# Tuning a nanobody against a clostridial HPr protein

The target was an HPr family phosphocarrier protein from Clostridia. The binding site spanned two helical stretches and their neighbouring loops.

Target sequence: MVTEKFTVKNEQGLHMRPAGVLSKAAAKYPCEVKLNVGDKQINAKSIMMIIGGCIKCGMEVEVVCNGEQETECLAELKELFLSGFGE

Starting nanobody: QVQLVESGGGLVQAGGSLRLSCAASGFISIYARMAWYRQAPGKEREWVAAITVRNGGTRYADSVKGRFTISRDNAKNTVYLQMNSLKPEDTAVYYCNVLNISDDFDVDFYWGQGTQVTVSA

Structure prediction before any mutation:
């Protein structure tokens, strides 16, 4: 299990496009991928759960990858968070 | 699909400057991030700097802030790394990297073959 925290930089938070990019990237990996945001835990492979999480600009998100290819998965998701999902 | 070719490496004395170039062929999305990494002998590859295509936002590793500048030529698929006040610790193979994000949310990574930078005392 590997984890890392990121601050959301997107002005509109993890809206439709960053949520779509995040969920599709996570879905490529066999490991479990969760987002911890405050007291909520969100399945990162579900675009609907990410959007329903109402993750806003400035919120801290802990990404948790657990299972096969967990390190590769976290490395990719880190680059997405740091680049603002291309926004 | 995207091919990256670095150039501009060489031997320079400490305190000197070098400018690296990375020419990309193929499609680079407006959502892409272009970056430089480096790897010194016996060490792991480390991130140096990044630029976001869409908004031109830049990020730098703490070890290079104020000395290195990443930039991009909008008319060409080329990213640059201007390296000033070079130190022997900057000696490494420098790699260009592209994170490409498609309109369909596909994420792909591309790497160049690297260019050697050697900074003598």
């Amino acid at each position: 299990m590997v984890t890392e925290k990121f601050t959301v930089k997107n002005e509109q938070g993890l809206h439709m496009r960053p949520a779509g990019v995040l969920s599709k990237a996570a879905a490529k990996y066999p490991c479990e991928v969760k987002l911890n945001v405050g007291d909520k835990q969100i399945n990162a492979k579900s675009i609907m759960m990410i959007i329903g999480g109402c993750i806003k600009c400035g919120m801290e998100v802990e990404v948790v990858c657990n299972g096969e290819q967990e390190t590769e998965c976290l490395a990719e998701l880190k680059e997405l968070f740091l680049s603002g999902f291309g926004e | 699909q995207v091919q990256l070719v670095e150039s501009g490496g060489g031997l320079v004395q400490a305190g000197g400057s070098l400018r690296l170039s990375c020419a990309a062929s193929g499609f680079i999305s407006i959502y892409a991030r272009m970056a430089w990494y480096r790897q010194a002998p016996g060490k792991e590859r480390e991130w140096v700097a990044a630029i976001t295509v869409r908004n031109g936002g830049t990020r730098y590793a703490d070890s290079v802030k104020g000395r290195f500048t990443i930039s991009r030529d909008n008319a060409k698929n080329t990213v640059y790394l201007q390296m000033n006040s070079l130190k022997p610790e900057d000696t490494a193979v420098y790699y260009c990297n592209v994170l490409n994000i498609s309109d369909d949310f596909d994420v792909d990574f591309y790497w160049g073959q690297g260019t050697q930078v050697t900074v003598s005392a």

Numbering runs sequentially along each chain, without an antibody scheme. All structures and binding changes were computed, and none was checked by experiment. Each trial mutated the incumbent, the best nanobody so far, and its mutations were kept only if it took over.

## Trial 1

CDR3 received I to D at position 101, D to S at 104 and D to T at 106. I101 had packed against target V21, L80 and F85, D104 had made a backbone hydrogen bond with target K24, and D106 had salt-bridged that lysine.

Due to these mutations, the predicted interaction was severely undermined. No reliable pose emerged, perhaps because a charge now faced a hydrophobic patch.

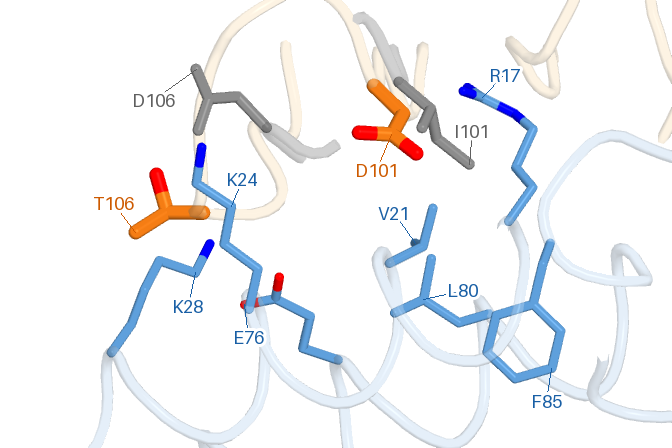
Binder I101D and D106T overlaid on the earlier pose near target V21, K24 and L80, with old side chains gray, new ones orange and target residues blue. Only one of the repeated predictions is pictured each time, with dashes for its possible hydrogen bonds; the discussion ignores those that don't recur across predictions.

## Trial 2

The mutations were I to V at position 30, L to I at 99 and F to Y at 105. I30 had grazed target G86, L99 had contacted E79 and L80, and F105 had covered R17, G20, V21 and K24.

The predicted outcome was a steep decline. The binding mode became uncertain despite conservative substitutions, suggesting a shape-sensitive fit.

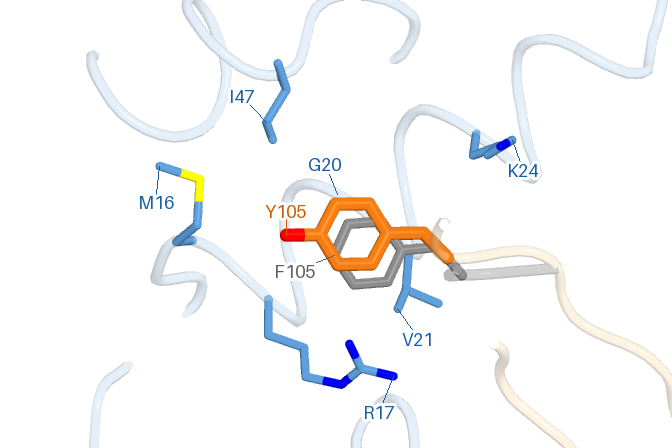
Binder F105Y beside target R17, G20, V21 and K24.

## Trial 3

CDR2 received T to V at position 52, where threonine had only brushed target S83 and G86.

This was likely a better binder, and it became the incumbent. V52 packed against both residues; exchanging a hydroxyl for a methyl probably improved contact without adding bulk.

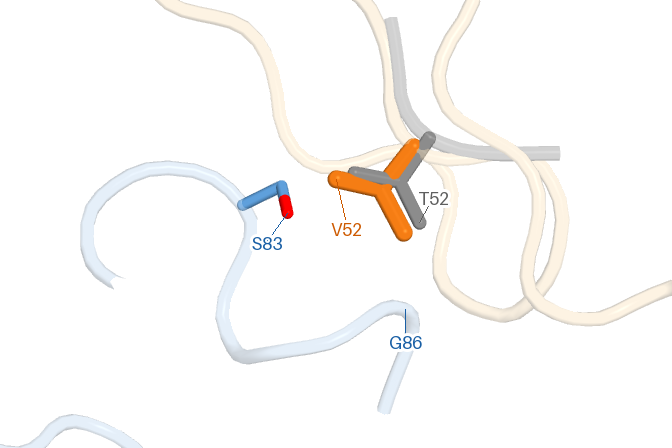
Binder T52V beside target S83 and G86.

## Trial 4

CDR3 received I to F at position 101, D to E at 103, D to T at 106 and V to G at 107. Respectively, the originals had contacted target V21 and F85, grazed R17, salt-bridged K24 and packed against L80.

These mutations greatly weakened the modelled interaction, leaving no dependable pose. Phenylalanine may have crowded the hydrophobic patch while glycine removed packing.

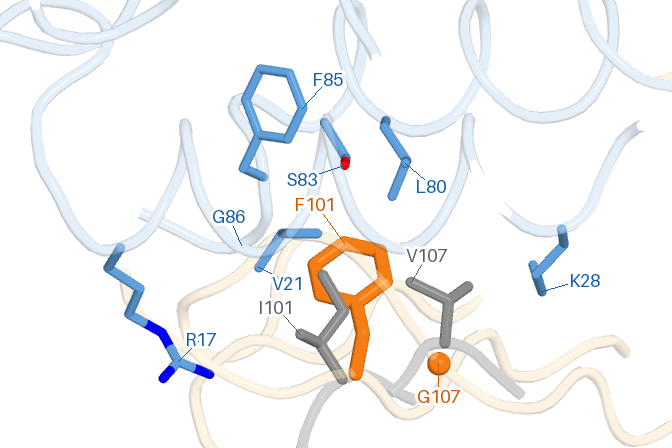
Binder I101F and V107G overlaid on the earlier pose near target V21, L80 and F85.

## Trial 5

This trial combined Y to L at position 31, D to Q at 103, D to V at 106 and F to L at 109. Y31 had lain against target R17 and G86, D103 had skimmed R17, D106 had paired with K24, and F109 had contacted E76.

Computed binding fell sharply, and placement was uncertain. Losing two aromatic rings and a salt bridge plausibly contributed.

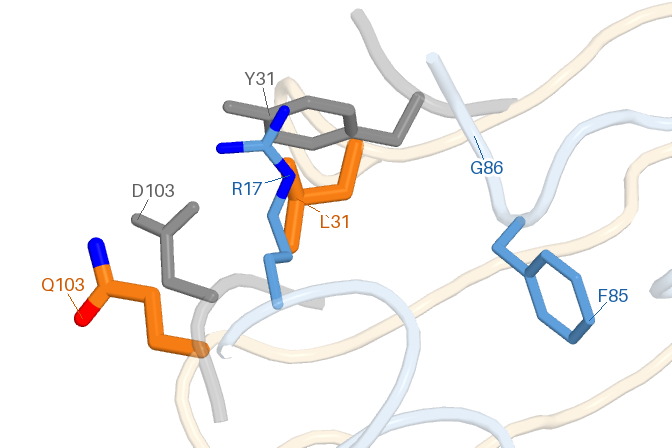
Binder Y31L and D103Q near target R17 and G86.

## Trial 6

The mutations were Y to N at position 31, L to F at 99, I to L at 101 and F to P at 109. In order, these positions had touched target R17 and G86, E79 and L80, V21 and F85, and E76.

The variant was likely far poorer than the incumbent. It had no convincing pose, possibly because four packing residues changed shape together.

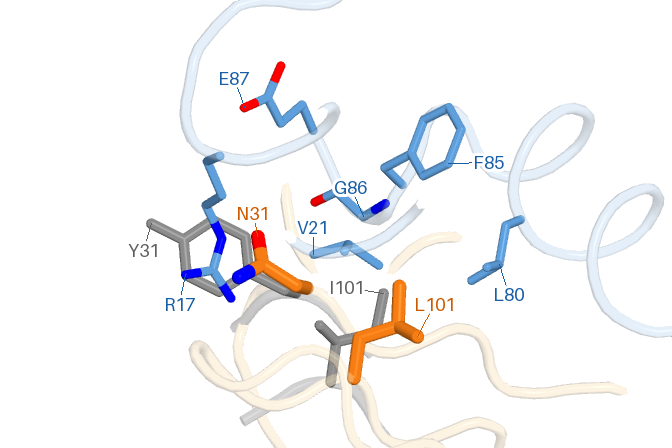
Binder I101L and Y31N overlaid on the earlier pose near target R17, V21 and F85.

## Trial 7

This trial made R to S at position 33, V to Y at 52, R to G at 54 and D to E at 103. R33 had salt-bridged target E79 and contacted S83, V52 had met S83 and G86, R54 had grazed G86 and E87, and D103 had grazed R17.

The predicted interaction suffered heavily, with no trustworthy pose. Target E79 lost its positive partner, and tyrosine may have been too bulky.

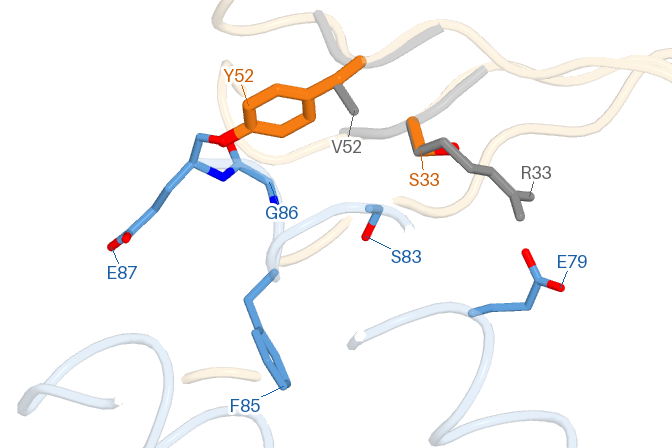
Binder V52Y and R33S overlaid on the earlier pose near target E79, S83 and G86.

## Trial 8

The mutations were R to I at position 59, L to R at 99, F to Y at 105 and V to I at 107. R59 had contacted target L82 near the like-charged K9. L99 had touched E79 and L80, F105 had covered R17, G20 and V21, and V107 had met L80.

The modelled outcome was a large decline. R99 salt-bridged target E79 and I59 added S83, but Y105 lost V21, I107 moved from L80 to V21, and binder I101 lost F85. Disturbed hydrophobic packing apparently outweighed the gains.

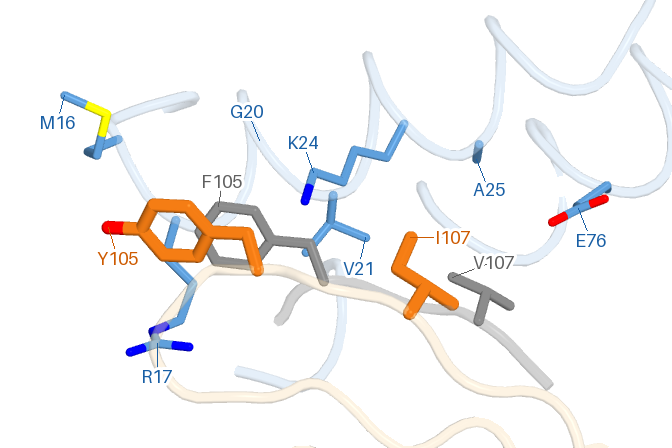
Binder F105Y and V107I near target R17, G20 and V21.

## Trial 9

This trial combined Y to N at position 31, V to K at 52 and R to G at 54. Y31 had packed against target R17 and G86, V52 against S83 and G86, and R54 had skimmed G86 and E87.

The variant likely bound much worse than the incumbent. Its pose was unresolved; losing the ring or forcing in a long lysine could explain that.

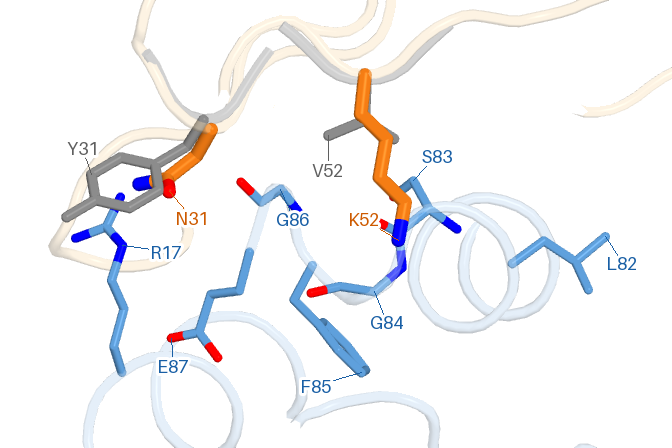
Binder Y31N and V52K overlaid on the earlier pose near target R17, S83 and G86.

## Trial 10

The mutations were R to P at position 33, G to R at 57 and D to S at 104. R33 had engaged target E79 and S83, G57 had lacked a stable contact, and D104 had made a backbone hydrogen bond with K24.

Together they badly undermined predicted binding. No credible pose remained, perhaps because nothing replaced the salt bridge to target E79.

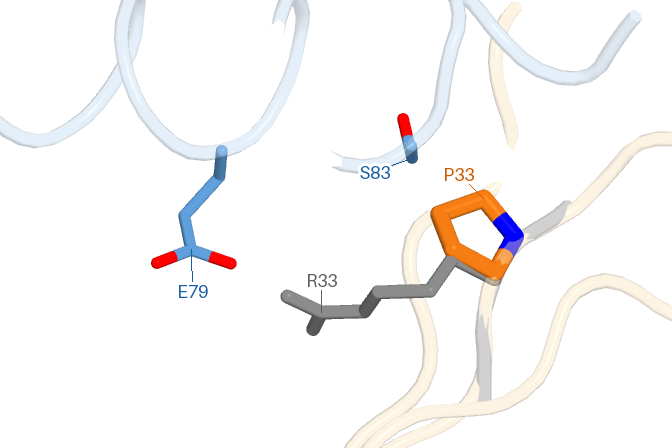
Binder R33P overlaid on the earlier pose near target E79 and S83.

## Trial 11

This trial made A to S at position 32, R to P at 33, V to T at 52 and F to R at 109. A32 had lacked a stable contact, R33 had engaged target E79 and S83, V52 had met S83 and G86, and F109 had rested on E76.

The predicted outcome was an improvement, and all four entered the incumbent. R109 salt-bridged target E76 and E79, P33 packed against S83 and G86, T52 met G86 and E87, and S32 stayed uninvolved. Binder W47, A50 and R59 gained contacts with target L82, S83 and E87 respectively, while Y31 lost G86 and N55 lost E87.

R109 plausibly took over the charge pairing from R33, which would explain why proline was tolerated here, though no mutation was isolated.

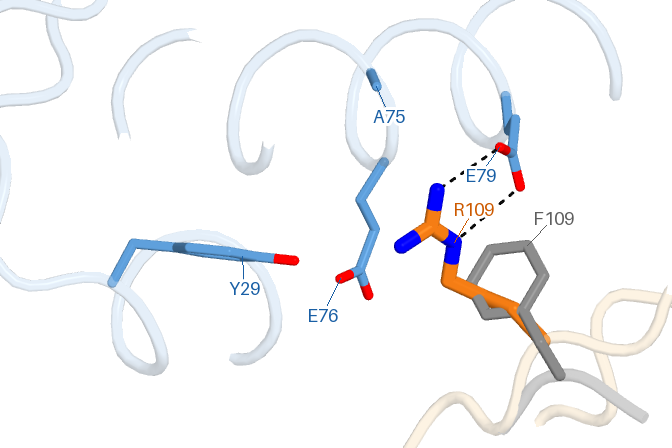
Binder F109R beside target E76 and E79.

## Trial 12

The mutations were Y to N at position 31, T to L at 52, D to S at 104 and R to F at 109. These positions had respectively contacted target R17, met G86 and E87, hydrogen-bonded K24, and salt-bridged E76 and E79.

This was likely a far weaker binder, without a settled pose. With P33 present, removing R109 left both glutamates unpaired, a plausible cause.

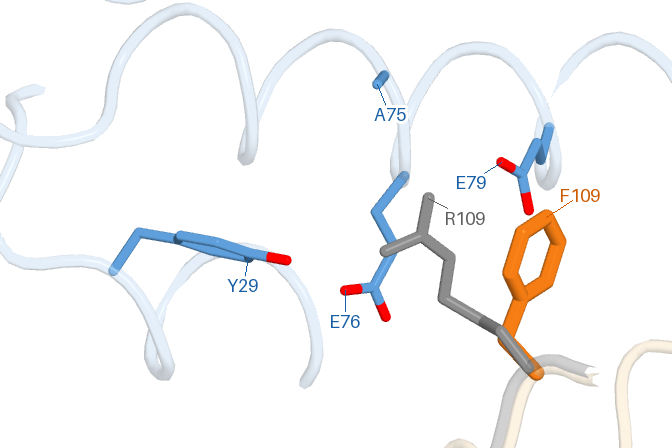
Binder R109F overlaid on the earlier pose near target E76 and E79.

## Trial 13

This trial combined Y to S at position 31, R to K at 59, L to I at 99 and I to V at 101. Y31 had contacted target R17, R59 had hydrogen-bonded the E87 backbone, L99 had touched E79 and L80, and I101 had met V21 and F85.

The mutations strongly eroded the computed interaction. S31 merely grazed target G86 and E87, K59 shifted to K9, I99 lost L80, and V101 exchanged F85 for R17. The smaller or rebranched side chains probably fitted less closely.

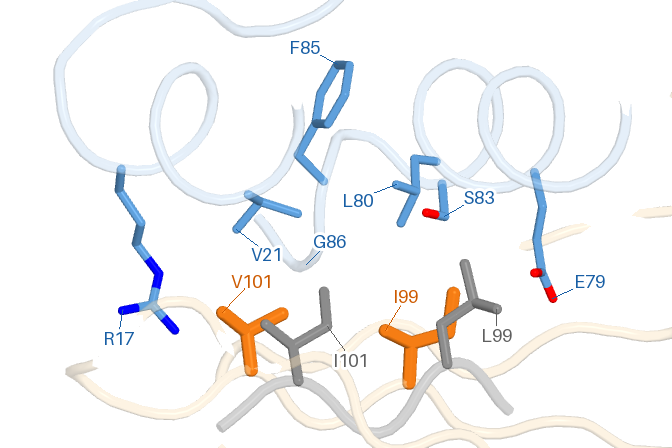
Binder I101V and L99I near target V21, L80 and F85.

## Trial 14

The mutations were G to R at position 57, N to Q at 100 and D to S at 104. Only D104 had held a stable contact, its backbone hydrogen bond with target K24.

Predicted binding improved, and all three joined the incumbent. R57 hydrogen-bonded the backbone of target K9, S104 kept the K24 bond, and Q100 remained uninvolved. Binder D103 gained a backbone bond with target R17 and D106 packed against K24, although I101 lost F85.

Arginine's reach may have supplied an extra anchor. R57 and S104 had both appeared in trial 10, so their value evidently depended on context.

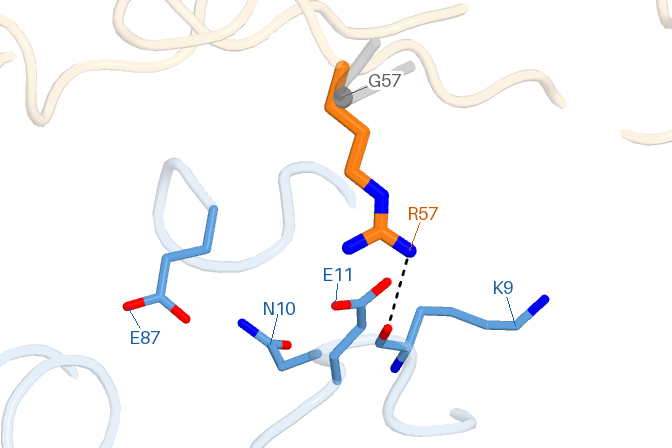
Binder G57R near target K9, N10 and E11.

## Trial 15

This trial made Y to D at position 31, R to V at 59 and L to R at 99. Y31 had contacted target R17, R59 had engaged S83 and the E87 backbone, and L99 had touched E79 and L80.

The variant was likely much poorer than the incumbent, and could not be placed reliably. Valine could not donate arginine's hydrogen bond, and charges at two packing positions may have compounded that.

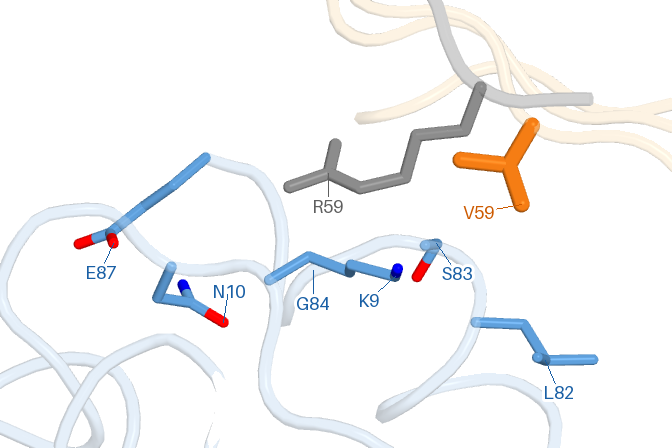
Binder R59V near target L82, S83 and E87.

## Trial 16

CDR3 received F to T at position 105, D to Y at 106 and R to Y at 109. F105 had covered target R17, G20 and V21, D106 had salt-bridged K24, and R109 had paired with E76 and E79.

Due to these mutations, the modelled interaction weakened drastically. No firm pose emerged, probably reflecting the combined loss of salt bridges and aromatic packing.

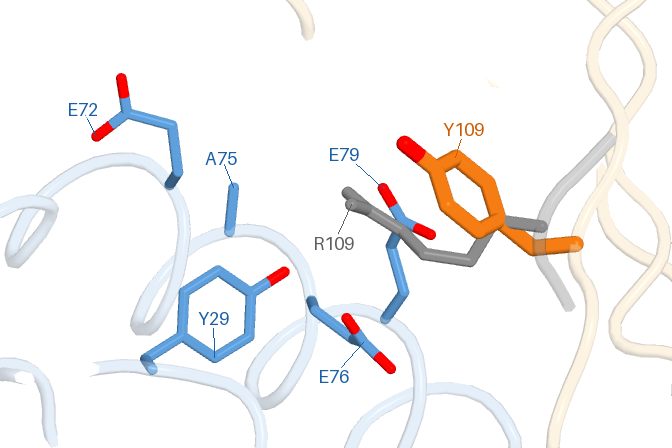
Binder R109Y overlaid on the earlier pose near target E76 and E79.

## Trial 17

The mutations were Y to R at position 31, T to Y at 52, R to E at 57 and R to F at 109. These positions had respectively engaged target R17, G86 and E87, the K9 backbone, and E76 and E79.

The predicted outcome was a major decline, with an uncertain pose. R31 may have repelled target R17, while the glutamates again lost their partner.

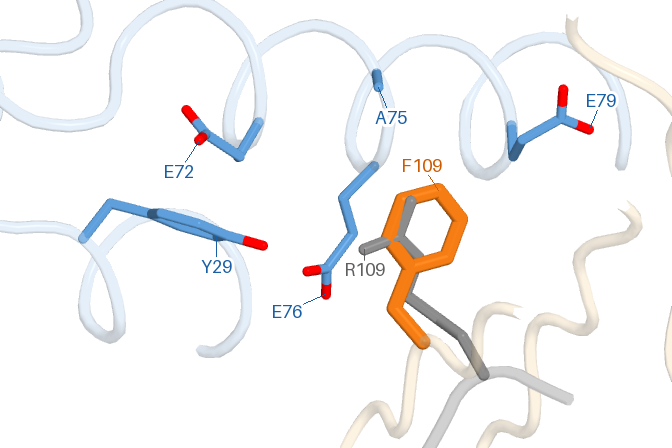
Binder R109F near target E76 and E79.

## Trial 18

CDR3 received N to G at position 97, where asparagine had lightly touched target E79.

This was likely a poorer binder than the incumbent. G97 made no stable contact, while binder Y37 gained packing and a hydrogen bond with E79. Those contacts did not explain the decline; glycine may have loosened the loop's base.

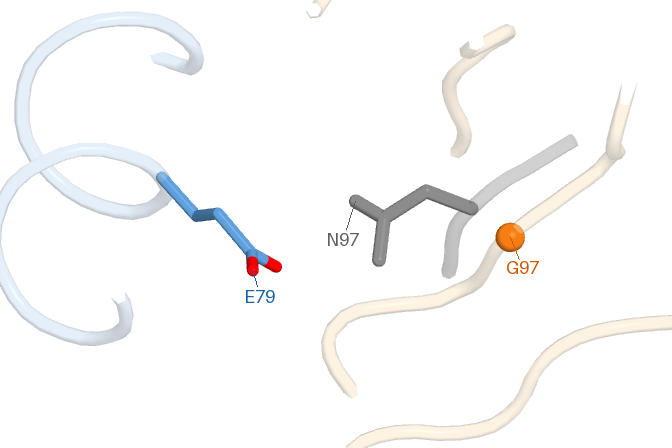
Binder N97G near target E79.

## What the target wanted

The trial 14 design finished best, with a confidently modelled interface and much better predicted binding than the start. It carried S32, P33, R57, Q100, S104 and R109, with position 52 back to threonine.

Final nanobody: QVQLVESGGGLVQAGGSLRLSCAASGFISIYSPMAWYRQAPGKEREWVAAITVRNGRTRYADSVKGRFTISRDNAKNTVYLQMNSLKPEDTAVYYCNVLQISDSFDVDRYWGQGTQVTVSA

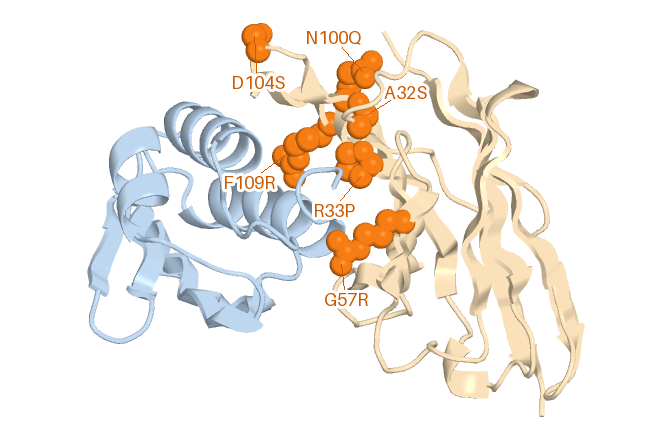
The final complex, with the target pale blue, the binder pale orange and side chains differing from the start as orange spheres.

The predictions favored closely fitted hydrophobic side chains, binder L99, I101, F105 and V107, over target V21 and L80, with Y31 against target R17. Around these they favored complementary charges: binder D106 for target K24, and R109 for E76 and E79. Binder R57 and R59 supplied long hydrogen-bond donors to the target backbone at K9 and E87, while compact residues at 33 and 52 suited the surface around G86.

The predictions disfavored reshaping or charging the hydrophobic cluster, replacing binder Y31 or D106, adding bulk at 52, placing glycine at 97, and leaving target E79 without a positive partner. Most of these preferences were inferred from combined mutations, so individual contributions remained uncertain.